# Fitting a nanobody to a peptidylprolyl isomerase

This site on a peptidylprolyl isomerase poses a mixed chemical problem. Aromatic and aliphatic side chains lie beside charged groups and glycine-rich loops, so a binder has to cover greasy surface without stranding polar atoms away from water. All structures and binding effects described here are computed, not measured.

Target sequence: MGVTKETITPGNGTNYPKPGDTVTMHYTGTLENGKKFDSSRDRNEYFVTKIGVGKVIKGWDEGVPQMSLGERAKLTITPDYGYGAAGVGNGLIPGNATLIFDVELIKIN

Starting nanobody: EVQLVESGGGLVQAGGSLRLSCVASGIFSRHKAVAWYRQPPGNERDWVATILSTLTASADSVKGRFTVSRDNAKNTLYLQMNSLEPEDTATYYCWDYLDEIWGQGTLVTVSS

Numbering is sequential along each chain, not by an antibody scheme. Initially, the binder's CDR1 loop places His31 against target Phe47, Ile57 and Trp60. CDR2 reaches target Asp38, Arg43 and the loop around Gly89, while CDR3 meets that loop and target Lys55 through Ile57. Each candidate mutates the current lead, at first the starting nanobody, and replaces it only if predicted to be better.

## Across the three binding loops

The first candidate combines Thr50Tyr in CDR2 with Leu98Glu in CDR3, and predicted affinity falls sharply. Originally, Thr50 rests on target Gly89 and Leu98 on target Lys55, Val56 and Ile57. The mutant cannot be placed reliably, so its contacts offer no explanation.

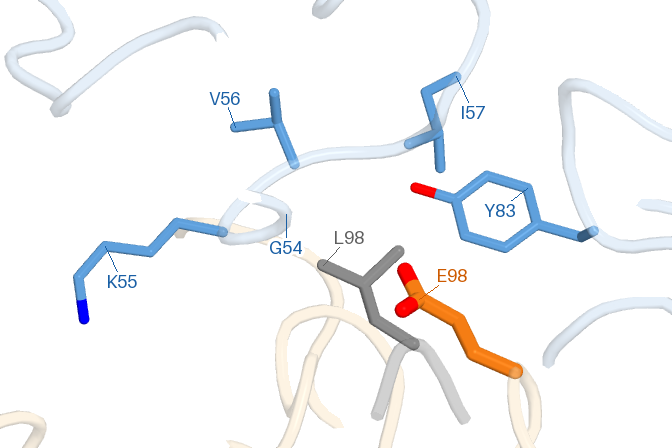
Leu98Glu beside target Lys55, Val56 and Ile57, with the old side chain gray, the new one orange and target residues blue. In every panel, a dashed line is a polar contact in that particular model; the discussion ignores those that don't recur across predictions.

Ser53Arg, in CDR2, greatly weakens predicted affinity. The serine hydrogen-bonds to target Asp38 and Arg43, whereas the arginine version finds no dependable binding position. A long cation might suit the aspartate, but probably crowds the site and repels target Arg43.

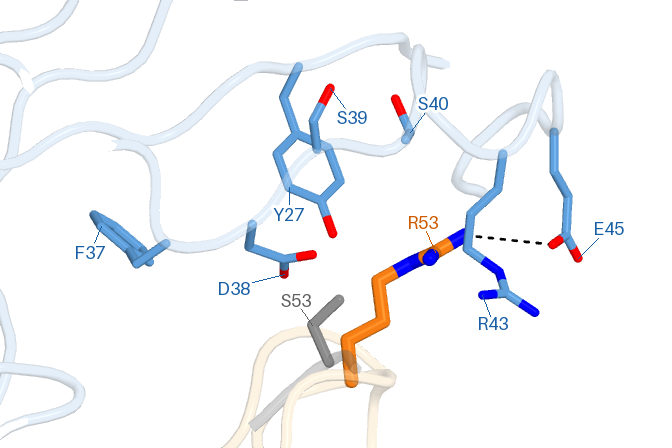
Ser53Arg near target Tyr27, Asp38 and Arg43.

With Gly26Glu, Arg30Tyr and His31Met in CDR1, the binder is predicted to outbind the current lead. Glu26 forms a salt bridge to target Lys55, where glycine had no stable contact. Tyr30 stays against target Arg43, giving up a salt bridge to target Glu45 but removing a close pairing of positive charges.

Binder Met31 keeps histidine's contacts with target Phe47 and Trp60 and its backbone hydrogen bond to target Tyr83, while trading target Ile57 for Val56 and Phe101. Flexible, nonpolar methionine plausibly suits this hydrophobic pocket. All three mutations carry forward, sharing the credit.

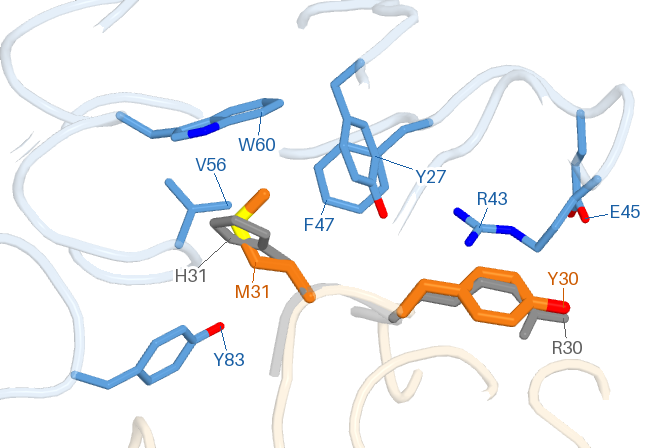
His31Met and Arg30Tyr among target Arg43, Glu45, Phe47 and Trp60.

With Leu52Ser in CDR2 and Tyr97Asn in CDR3, the modelled binder holds the target far less firmly. In the lead, Leu52 touches target Tyr83 and Ile93, while Tyr97 lies on target Val88 and hydrogen-bonds to the Gly89 backbone. No trustworthy complex emerges, perhaps because too much nonpolar surface is removed.

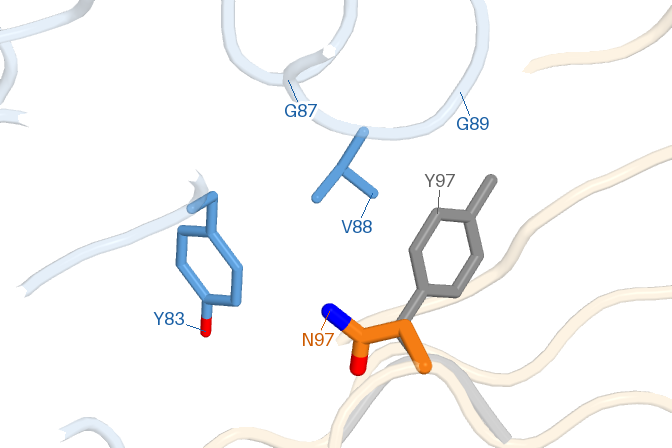
Tyr97Asn, laid onto the earlier design's pose, near target Gly87, Val88 and Gly89.

With Tyr97Gln applied, binding is expected to be enhanced. Glutamine exchanges tyrosine's contacts for a hydrogen bond to the backbone of target Gly87, and binder Leu52 picks up target Val88. The ring therefore seems dispensable when leucine can cover that surface. Gln97 joins the lead.

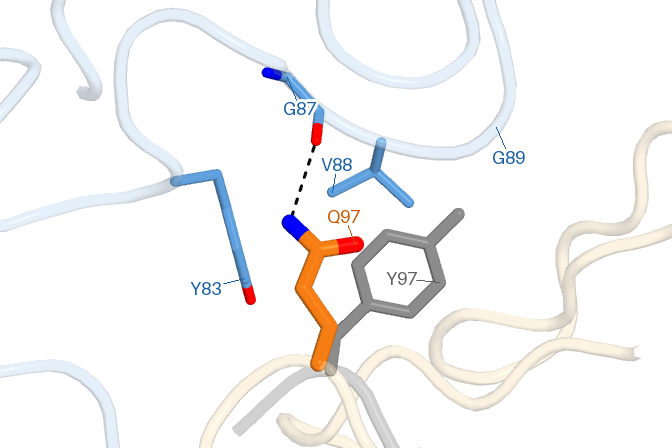
Tyr97Gln beside target Gly87, Val88 and Gly89.

## The pocket and its flanking loops

The binder bearing Met31Val and Ser53His falls far below the current lead in predicted binding. Valine loses target Ile57 and Phe101, both of which methionine reaches in this lead. His53 keeps a hydrogen bond to target Asp38 but swaps target Arg43 for Tyr27. An underfilled pocket, altered polar bonding or both may be responsible.

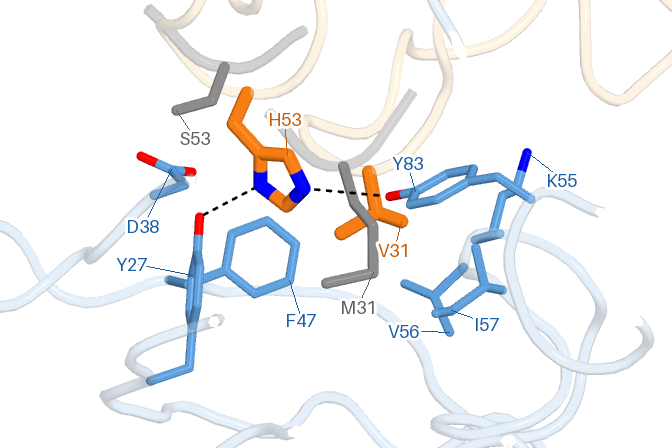
Met31Val and Ser53His among target Tyr27, Asp38, Phe47 and Val56.

Next come Thr50Asp and Leu55His in CDR2, together with Leu98Tyr. Computed affinity is much worse. Asp50 gains a hydrogen bond to the backbone of target Gly89, but His55 loses target Phe37, and Tyr98 leaves target Lys55 through Ile57 for Gly54. Binder Tyr30, Trp47 and Ala57 also lose contacts, suggesting a broadly disturbed fit.

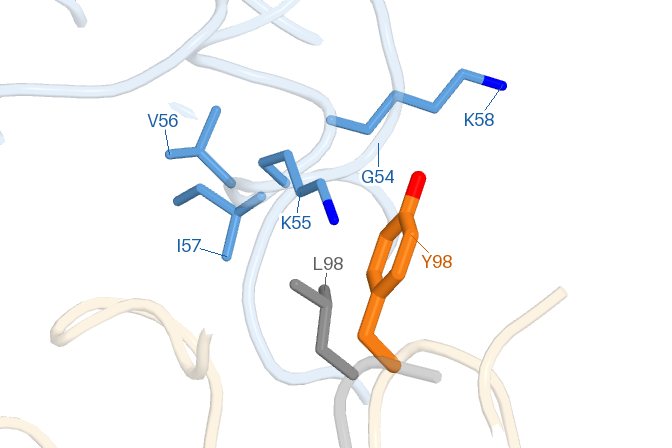
Leu98Tyr along target Gly54 through Lys58.

Thr50Tyr on its own greatly weakens predicted affinity. The ring adds target Val88 to threonine's Gly89 contact, while binder Leu98 loses target Ile57. Extra bulk against this loop may keep the nanobody from seating well.

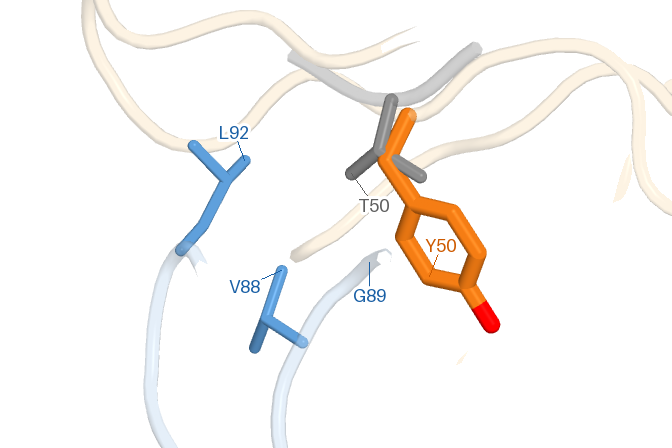
Thr50Tyr beside target Val88, Gly89 and Leu92.

With Glu26Asp in place, the binder is predicted to match the current lead. The shorter acid keeps the salt bridge to target Lys55 and also rests against it, suggesting that either length serves. Glu26 stays.

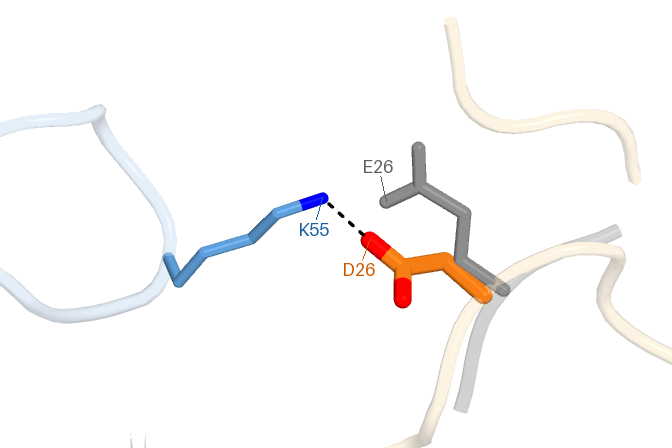
Glu26Asp next to target Lys55.

With Leu52Thr, Ser53Gln and Leu98Phe, the binder is expected to grip far less firmly. In the lead, Leu52 covers target Tyr83, Val88 and Ile93, Ser53 bonds to target Asp38 and Arg43, and Leu98 lies along target Lys55 through Ile57. The mutant's placement is too uncertain to show which interaction suffers.

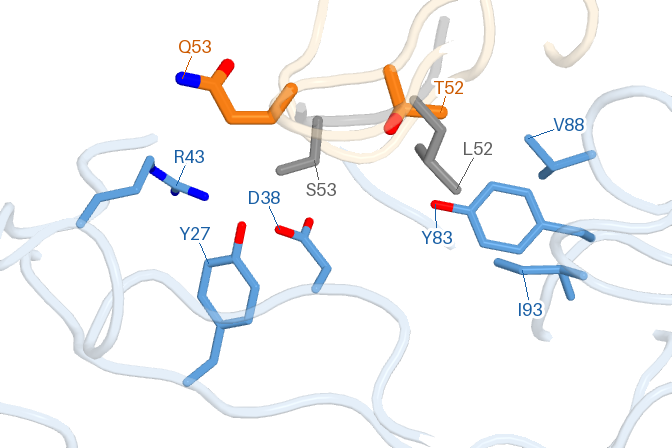
Ser53Gln and Leu52Thr near target Asp38, Arg43, Tyr83 and Ile93.

With Met31Lys applied, predicted binding is reduced. Lysine retains most of methionine's pocket contacts, loses target Ile57, and adds a hydrogen bond to target Tyr27 and a salt bridge to target Asp38. These bonds probably fail to repay the cost of stripping water from a charge in such greasy surroundings.

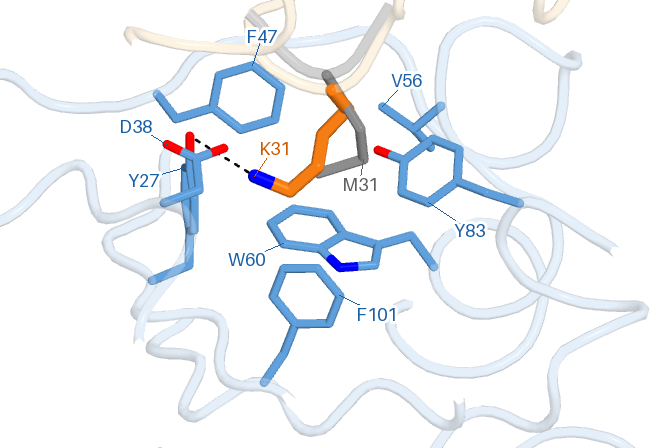
Met31Lys among target Tyr27, Asp38, Trp60 and Phe101.

The candidate bearing Ser53Ile, Thr54Ser and Thr56Asn in CDR2 is computed to underperform the current lead by a wide margin. Isoleucine still touches target Asp38, but its side chain cannot make serine's hydrogen bonds. Ser54 gains its own bond to that aspartate, apparently without compensating, and position 56 only grazes target Leu92 before and after.

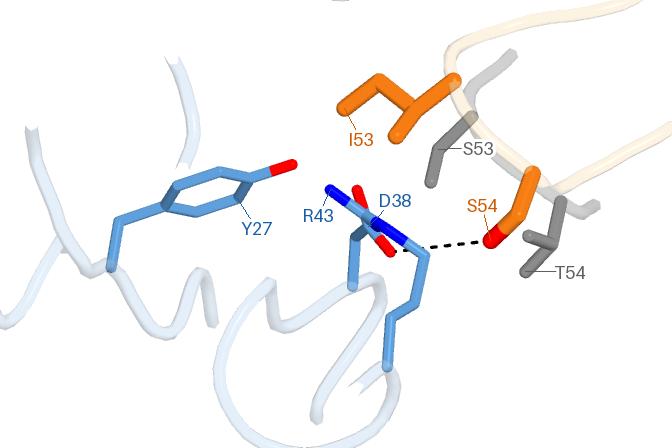
Ser53Ile and Thr54Ser beside target Tyr27, Asp38 and Arg43.

Thr50Arg is then paired with Leu98Phe, and predicted affinity drops steeply. Arginine spreads beyond target Gly89 onto Val88 and Leu92, while the binder's framework Trp47 loses that glycine. Phe98 trades target Lys55 for Gly54. Crowding at position 50 is again plausible, though the two effects cannot be separated.

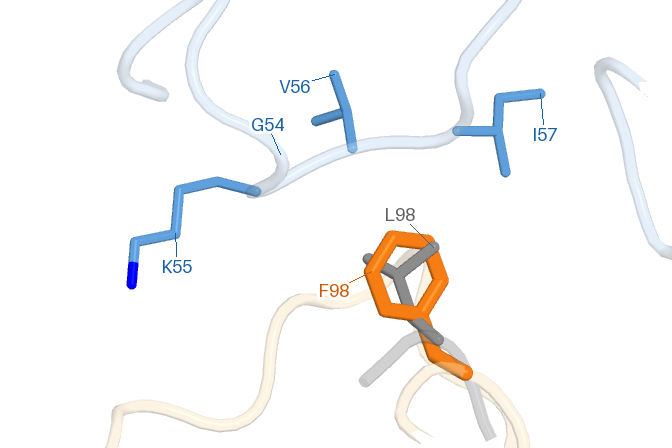
Leu98Phe along target Gly54 through Ile57.

## Around target Lys55, the pocket and the Gly89 loop

Asp99Glu, in CDR3, leaves predicted affinity about as it is. Aspartate scarcely reaches target Gly54, whereas glutamate forms a salt bridge to target Lys55. That lysine already pairs with binder Glu26, so another acid may add little. Asp99 stays.

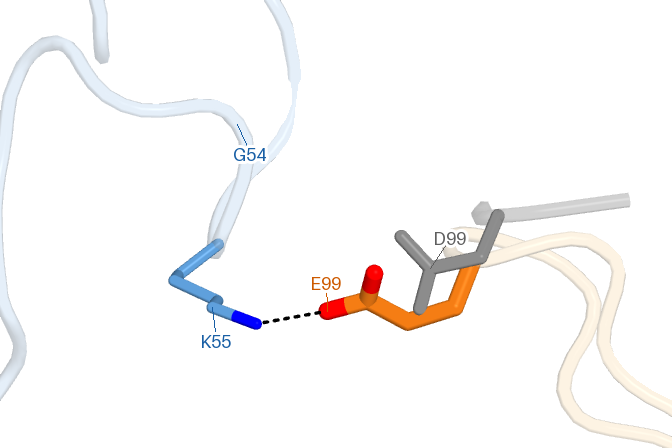
Asp99Glu near target Gly54 and Lys55.

With Met31Lys and Thr50Trp in place, the binder is predicted to trail the current lead badly. A charge replaces the pocket methionine, and a large ring replaces the threonine against target Gly89. No reliable arrangement emerges, although the earlier single mutations suggest that both changes could contribute.

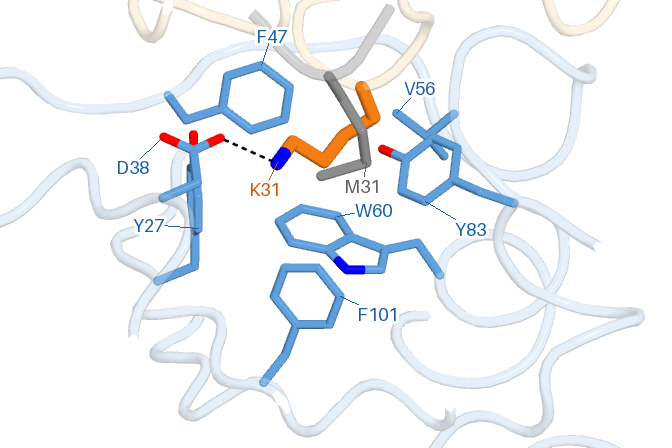
Met31Lys with target Phe47, Val56, Trp60 and Phe101.

With Ser29Asn and Lys32Arg in CDR1, the modelled binder holds the target more firmly. Both original residues only brush the target. Asn29 now rests on target Phe47 and hydrogen-bonds to the Lys55 backbone, while Arg32 bonds to the backbone of target Gly54 and Lys55. Amide and guanidinium groups are good donors for backbone carbonyls, which may explain the gain even though binder Leu98 loses target Ile57. Both mutations carry forward.

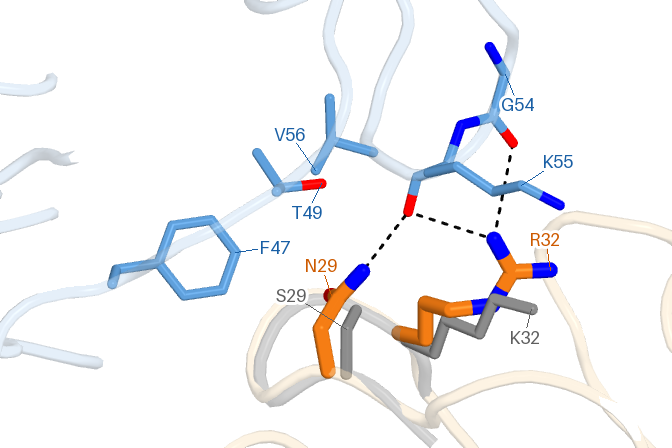
Ser29Asn and Lys32Arg beside target Phe47, Gly54 and Lys55.

With Thr54Asp and Ala57Ser applied in CDR2, predicted binding is roughly maintained. Position 54 remains at the fringe of target Arg43. Ser57 keeps alanine's contact with target Leu92 and adds a hydrogen bond to the Gly89 backbone, perhaps merely replacing one to water. Neither mutation is kept.

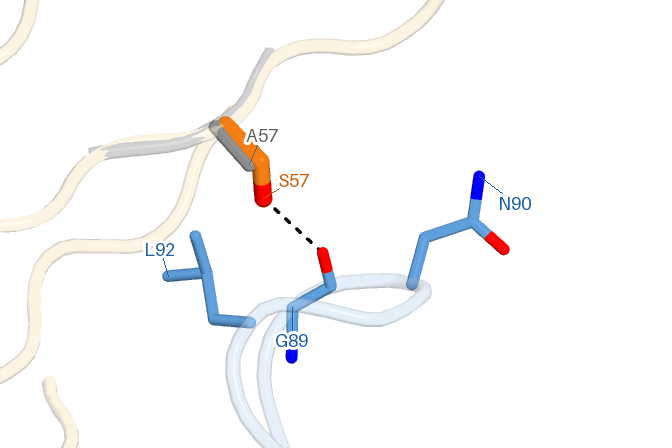
Ala57Ser near target Gly89, Asn90 and Leu92.

## The whole interface

The best design carries Gly26Glu, Ser29Asn, Arg30Tyr, His31Met, Lys32Arg and Tyr97Gln, and is predicted to bind far better than the start.

Final sequence: EVQLVESGGGLVQAGGSLRLSCVASEIFNYMRAVAWYRQPPGNERDWVATILSTLTASADSVKGRFTVSRDNAKNTLYLQMNSLEPEDTATYYCWDQLDEIWGQGTLVTVSS

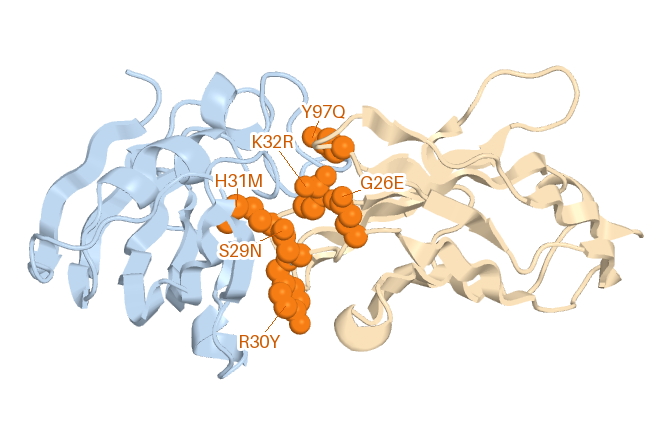
The final complex, with the target pale blue, the binder pale orange and side chains that differ from the start as orange spheres.

The predictions favor a long, uncharged methionine at binder position 31, reaching into the hydrophobic pocket. Around it they favor an acid at 26 for target Lys55, a neutral tyrosine at 30 beside target Arg43, and Asn29 and Arg32 to engage the target's backbone, although these gains come in groups. Gln97, bonding to the backbone of target Gly87, helps on its own.

They also favor keeping the binder's compact Thr50, its small hydrogen-bonding Ser53, and its leucines at 52, 55 and 98, though the leucines are only ever changed alongside other residues. They argue against bulk at 50 or 53, a positive charge in the pocket, and assuming that every added salt bridge or hydrogen bond will strengthen binding.